# Mutants of a nanobody against a Planctomycetota anti-sigma factor antagonist

The starting design is a 115-residue nanobody (VHH), modelled against strands, a helix and nearby loops of an anti-sigma factor antagonist from Planctomycetota. The target sequence may be one domain of that protein.

Target: MQKRRVKMAGLKIRMKKLGDGAVLLVVSGYLDAHTFEEMEKVMERLFDANIYKIIVDMSQLSYISSAGAGVFISKVGQATENGGNIVFLRPSEPVMEVFDLLGLTQIFPIVYSEKEALAQFGLAP

Starting design: QLQLVESGGGLVQAGGSMRLSCAASRNDNILGTGWHRQAPGKQRELVAKIGFKKIYYADSVKGRFTISRDNTKNTVYLQMNSLKVEDTAVYYCAAEDILTPDSYWGQGTQVTVSS

The predicted pose of the binder on its target:
Amino acid sequence: MQKRRVKMAGLKIRMKKLGDGAVLLVVSGYLDAHTFEEMEKVMERLFDANIYKIIVDMSQLSYISSAGAGVFISKVGQATENGGNIVFLRPSEPVMEVFDLLGLTQIFPIVYSEKEALAQFGLAP
Amino acid sequence: QLQLVESGGGLVQAGGSMRLSCAASRNDNILGTGWHRQAPGKQRELVAKIGFKKIYYADSVKGRFTISRDNTKNTVYLQMNSLKVEDTAVYYCAAEDILTPDSYWGQGTQVTVSS
């Protein structure tokens, strides 16, 4: 039997500046046990730059695992302690099922428009 | 890949002013942009840096240099006033990226301050 390496769709992260120390992270692909460290490093770099108001646009995110969700759980305390938050924008229904199972809906704001996301930080569109 | 294009350098008399520009090919993923300089025989040093909220200046340039950003043009400026001969150096633009610890660097522009 031939052993094939599964070529995982990676995680792609793009950051856009929103003003007033807020950023939009547009995430796409797979956020799982193979890619979560990339997200973790991005979050750490944001905190090192004193950026604590973070909107995570999940509209292009195909999959999230408990390891992937764990990055946000581990980081939200530092964000809120520094006057910010982590806000989820447009998670798909499969991603929401994972969030529900893990209890993230009780921890994180989840919104479905950019206007709602900006409002979490008192920002106008 | 992010490209940085510097302009505005040249020759200026002491006490004069000059503005450097650093144009970026895009603005996404950039945490901050700074100016470094390297005089002959010296180590490269950070002169000024503009992040999201914070601006840094080296002590040697405080009050004389101003860094600013125009996000609509993806351009960072260094306004240099009250120039001194010791400001003579190659000035480099550098940008910090969210995805990697490595900086992107421009080609450098010569600033020469004559007495």

All structures and binding changes here are computed predictions, and none is measured. Residues are numbered sequentially along each chain, without an antibody numbering scheme.

The binder's CDR1 follows a target strand: D28 forms a salt bridge with target R14, N29 hydrogen-bonds to the backbone of target M15, the I30 backbone bonds to target K17, and L31 rests against M15. In CDR2, F52 lies against target K17, G21, V23 and I51, while K53 meets G21. In CDR3, I98 sits among target M15, V42, R45 and L46, L99 contacts target I13, and both hydrogen-bond to R45 through their backbones. Framework R69 places a positive charge near target K17, which is also positive.

## N27G/D28N/P101E

For N27G/D28N/P101E, the predicted result is a loss of binding relative to the starting design. Of the replaced residues, only D28 has a substantial contact, its salt bridge with target R14. N27 has no steady partner, and P101 in CDR3 only grazes target R45. The mutant cannot be placed reliably. Losing the charge that pairs with R14 is a plausible cause, but the three mutations are not separated.

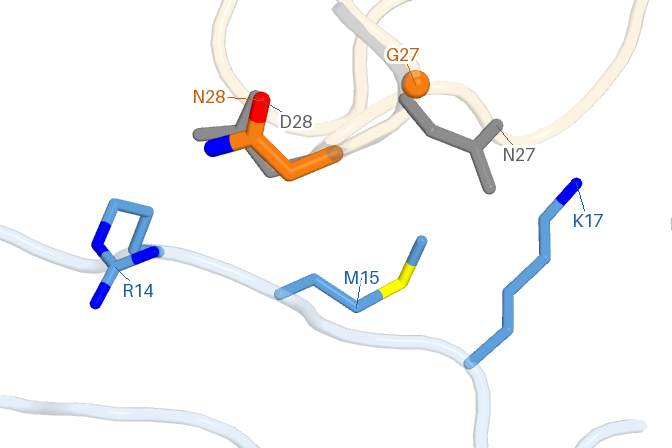
D28N and N27G near target R14, M15 and K17, with old side chains gray, new ones orange and target residues blue. In every panel, a dashed line is a polar contact in that particular model; a bond that most other predictions lack is treated as absent in the text.

## I30Y/L99M

Modelled binding deteriorates after I30Y/L99M. Binder I30 holds target K17 through its backbone, while L99 lies against target I13 and bonds to R45. Tyrosine and methionine could in principle keep those backbone bonds, so their different bulk or shape may be the difficulty. With no dependable structure for the mutant, neither can be singled out.

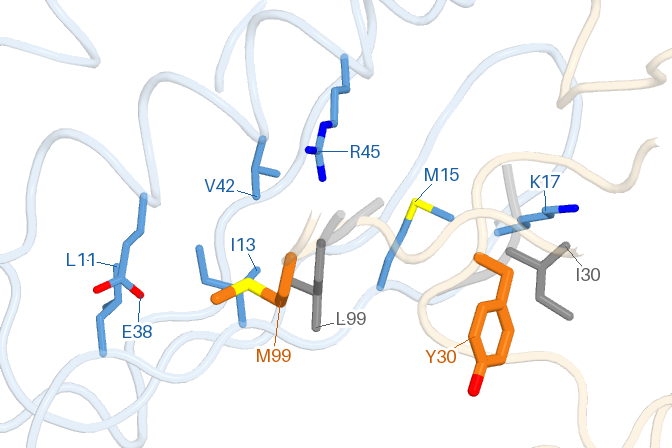
I30Y and L99M with target L11, I13, M15, K17, E38, V42 and R45.

## I98D

In the prediction, I98D seems to hurt binding. Binder I98 occupies a largely nonpolar patch between M15 on the target strand and V42, R45 and L46 on the helix. The mutant's position is uncertain, but aspartate would cover less of this patch and bring in a charge that is costly to remove from water. Nearby R45 apparently does not compensate.

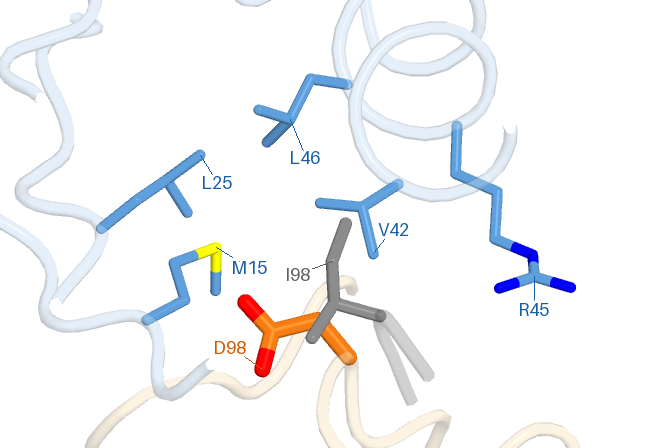
I98D laid onto the earlier design's pose, among target M15, L25, V42, R45 and L46.

## I98M

When I98M is introduced, the complex is predicted to be weaker. Methionine keeps the nonpolar character that suits target M15, V42 and L46, yet no clear binding mode emerges. Hydrophobicity alone therefore seems insufficient, and the compact, branched shape of isoleucine may fit better than a longer, flexible chain.

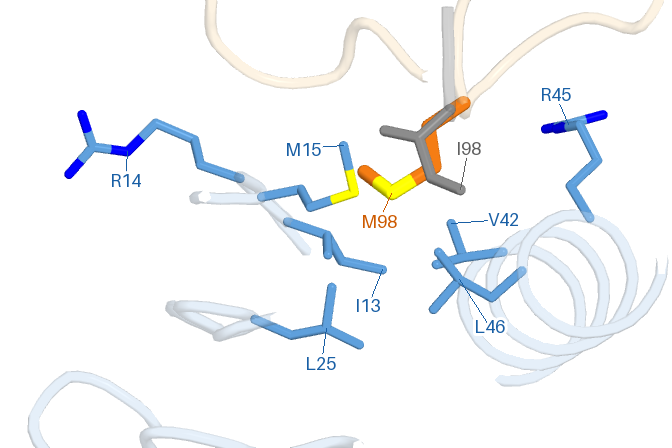
I98M with target I13, R14, M15, L25, V42, R45 and L46.

## I30R/P101G

The I30R/P101G mutant is expected to bind the target worse, so the starting design remains the working design. The original contacts are a backbone bond from I30 to target K17 and a light touch from P101 on target R45. The new ones are unresolved. Arginine could repel K17, and glycine could loosen a CDR3 loop that proline restrains.

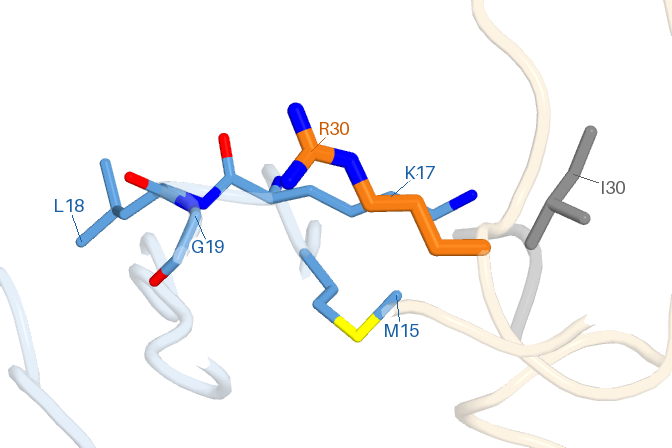
I30R laid onto the earlier design's pose, near target M15, K17, L18 and G19.

## K53V

There is reason to expect that K53V makes binding stronger, and this mutant becomes the working design. In CDR2, the lysine lies against target G21, whereas the valine settles against N50 in another target loop. A short, branched side chain may fit this edge of the site with less loss of freedom than a long, charged one.

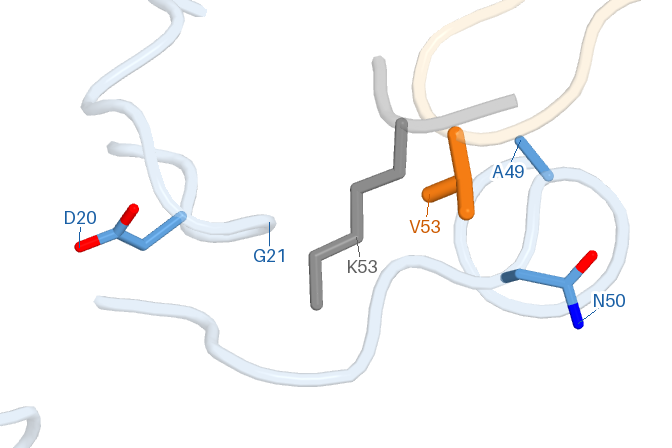
K53V beside target D20, G21, A49 and N50.

## D28G

For D28G, the computed result is a loss of binding relative to the working design. With V53 present, binder D28 only brushes target R14, M15 and K16, so its direct contacts do not readily explain the loss. The mutant has no trustworthy placement. Glycine may make CDR1 too flexible, or the negative charge may help near R14 and K16 even without close pairing.

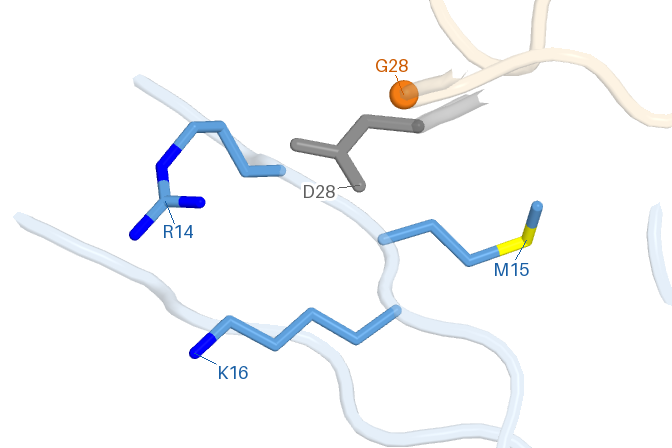
D28G next to target R14, M15 and K16.

## D28H/L31Q/V53H

Predicted binding deteriorates sharply after D28H/L31Q/V53H. The mutations remove the binder's negative charge near target R14 and K16, put a polar amide where L31 meets target M15, and replace the valine against target N50 with a larger ring. Any of these could contribute, and the modelled complex is too uncertain to distinguish them.

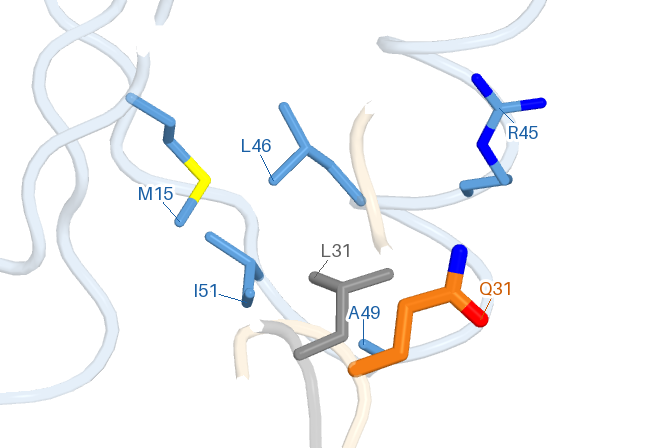
L31Q with target M15, R45, L46, A49 and I51.

## F52I

F52I seems to help modelled binding greatly, and it joins K53V in the working design. Like the phenylalanine, the isoleucine contacts target K17, G21 and I51, but it exchanges V23 for M15. Elsewhere, binder N27 gains backbone and side-chain hydrogen bonding to target K17, and binder K54 comes against target N50. A smaller aliphatic residue may let CDR1 and CDR2 seat more closely while still covering the nonpolar surface.

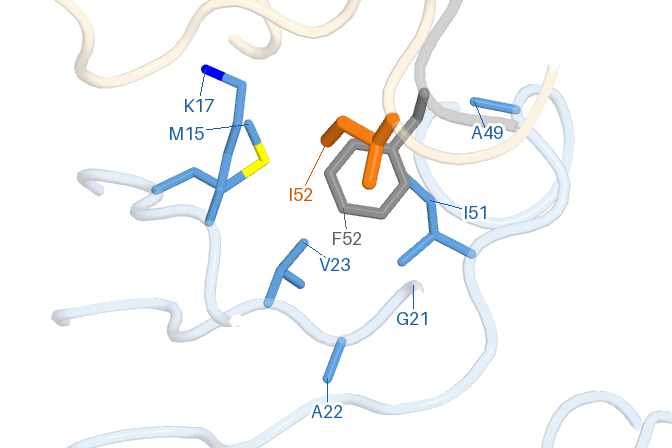
F52I among target M15, K17, G21, A22, V23, A49 and I51.

## N29V

With N29V, the predicted complex is much weaker. Binder N29 lies against target R14 and hydrogen-bonds to the M15 backbone through both its main chain and its side chain. Valine has no side-chain amide and only skims target I13 and M15.

Binder D28 takes over the backbone pairing with M15, which suggests that CDR1 slips along the strand. The N27 side chain also loses its bond to target K17, K54 leaves target N50, and I98 no longer packs against target R45. The asparagine appears to keep the wider interface aligned.

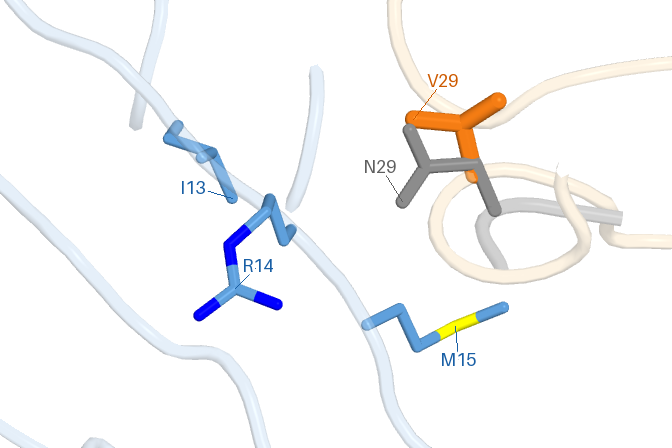
N29V against target I13, R14 and M15.

## I30P

The I30P mutant is expected to bind far worse. Binder I30 uses its backbone to hydrogen-bond with target K17, and the mutant yields no reliable arrangement. Proline lacks a backbone NH and restricts main-chain angles, so it probably disturbs the way CDR1 lies along the strand.

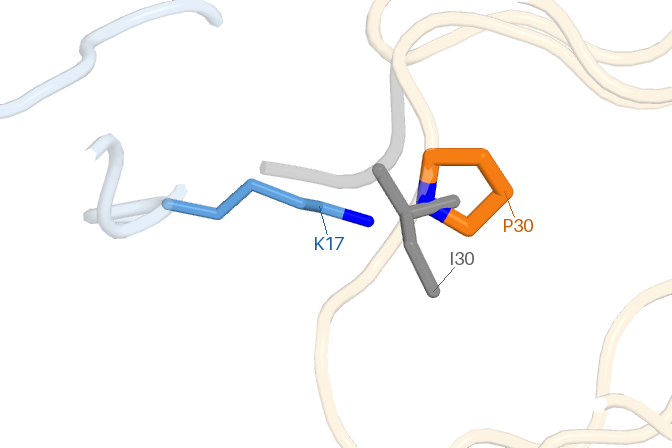
I30P beside target K17.

## K54N/T100R

The prediction gives reason to expect stronger binding from K54N/T100R, and both mutations are carried forward. Binder K54 packs and hydrogen-bonds with target N50, whereas N54 only grazes A49 and N50. Position 100 has marginal contact with target R45 as either threonine or arginine, and binder L99 loses its packing against target I13. These contacts do not explain the gain, which belongs to the pair together.

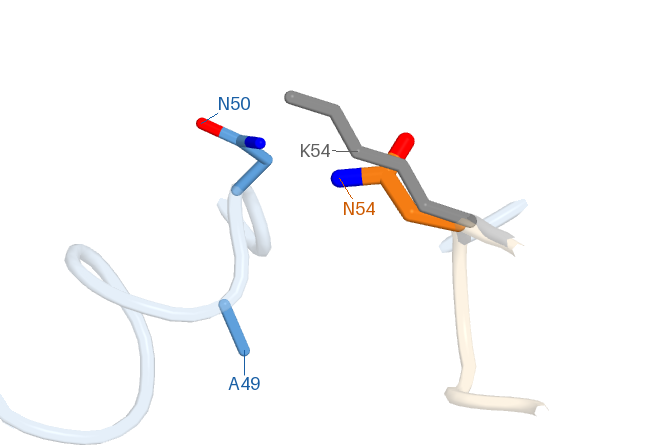
K54N near target A49 and N50.

## L99I/R100Q

For L99I/R100Q, computed binding is about level with the working design, which stays unchanged. I99 keeps the backbone bond to target R45 and adds packing against target I13. Q100 gives up the arginine's faint contact with R45, while binder P101 now rests against that residue. The changes may offset one another, or each may matter little.

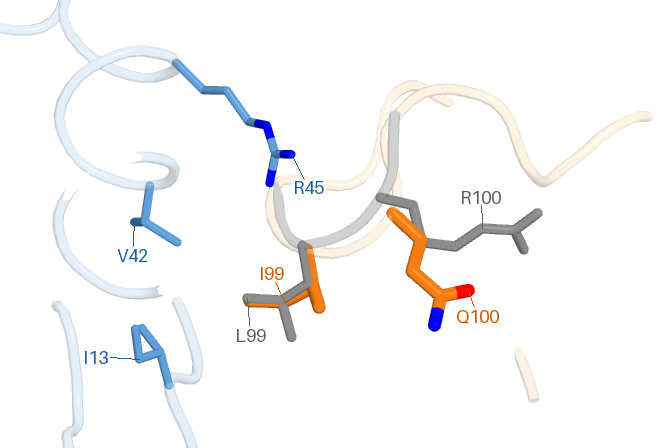
L99I and R100Q with target I13, V42 and R45.

## N29S/L31F

Modelled binding falls steeply after N29S/L31F. In the working design, both positions engage target M15, N29 by hydrogen bonds and L31 by packing. Serine may be too short to reproduce the asparagine's side-chain bond, and phenylalanine may crowd the site. Neither idea can be checked, because the mutations come together and the mutant has no well-defined pose.

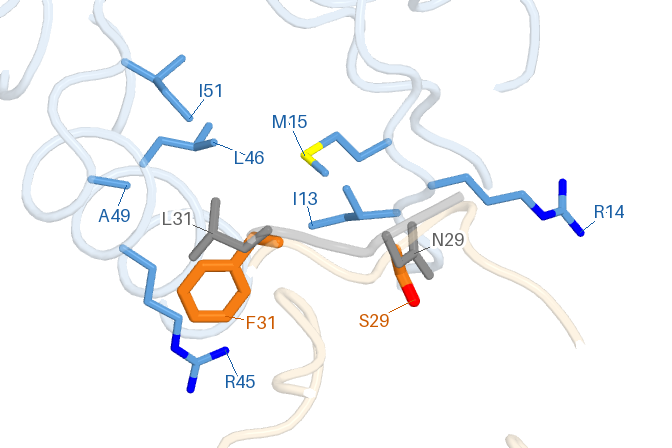
N29S and L31F with target I13, R14, M15, R45, L46, A49 and I51.

## N27D/D28Q/I98Y

N27D/D28Q/I98Y seems to hurt predicted binding severely. Beforehand, N27 hydrogen-bonds to target K17, D28 lies against target R14 and K16 with a salt bridge to R14, and I98 fills the patch between strand and helix. The new contacts cannot be assigned with confidence. Glutamine cannot form the salt bridge and tyrosine may be too large for the patch, and any attraction between D27 and K17 is apparently not enough to compensate.

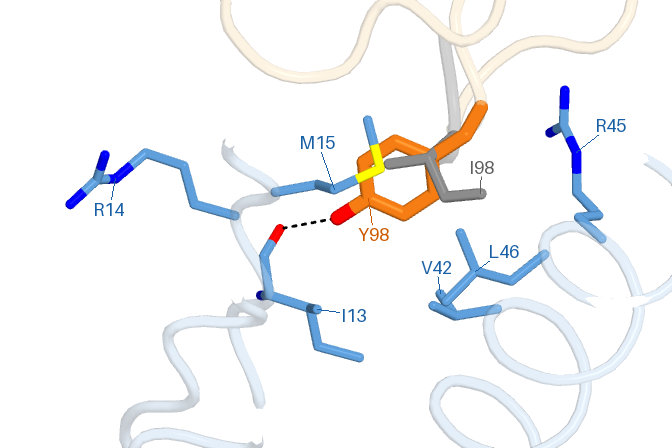
I98Y among target I13, R14, M15, V42, R45 and L46.

## N27S/L99N/S103P

When N27S/L99N/S103P is introduced, the complex is predicted to be tighter, and all three mutations are kept. S27 only brushes target K17, giving up the asparagine's hydrogen bonds. N99 bonds to the backbone of target I13, while the backbone bond to target R45 passes from binder position 99 to R100. Position 103 has no steady target contact before or after.

Binder L31 gains packing against R45 as I98 loses it. Binder I30 loses its bond to K17, and framework R69 again lies near that like charge. The new bond to the strand, or a stiffening of CDR3 by proline, may outweigh these costs, but no single mutation can be credited.

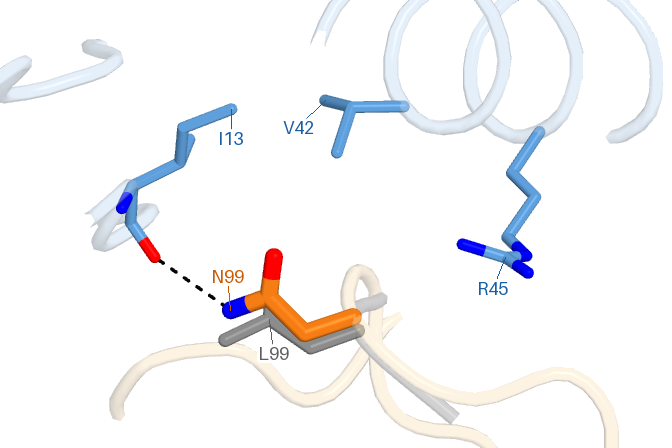
L99N with target I13, V42 and R45.

## N27S/F52I/K53V/K54N/L99N/T100R/S103P

The best design overall combines these retained mutations. Its interface is modelled with confidence, and it is predicted to bind far better than the starting design.

Final design: QLQLVESGGGLVQAGGSMRLSCAASRSDNILGTGWHRQAPGKQRELVAKIGIVNIYYADSVKGRFTISRDNTKNTVYLQMNSLKVEDTAVYYCAAEDINRPDPYWGQGTQVTVSS

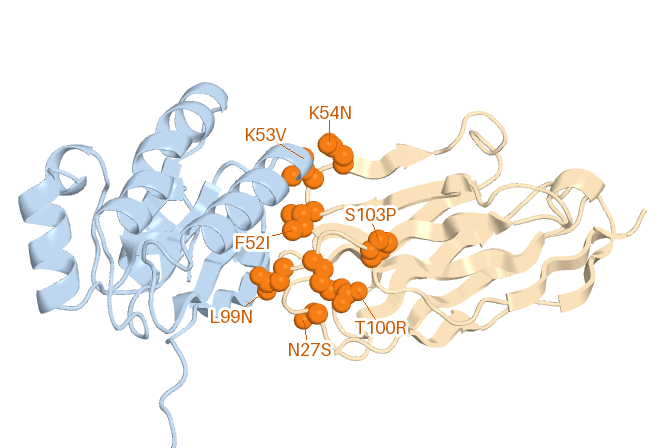
The whole final complex, with the target pale blue, the binder pale orange and side chains that differ from the start as orange spheres.

## What the target wants from a binder

The predictions favor a binder that hydrogen-bonds along the target's I13–K17 strand and surrounds target M15 with aliphatic side chains. In CDR1, that means asparagine at 29 for the strand backbone and aspartate at 28 beside target R14 and K16. Isoleucines at binder positions 52 and 98 supply the main nonpolar packing, reaching target I51 on one side and V42 and L46 on the other. Binder L31 also covers M15, although it is only ever changed alongside other residues.

At the edge of the site, the predictions prefer valine to lysine at binder position 53, next to target N50. Positions 27, 54, 99, 100 and 103 accept changes in some combinations, including an asparagine at 99 that reaches the target backbone.

The predictions disfavor glycine at binder position 28, valine at 29, proline at 30, the bulkier phenylalanine at 52, and aspartate or methionine at 98. Around target M15, they favor compact, branched, nonpolar side chains, with N29 left in place to hold the strand.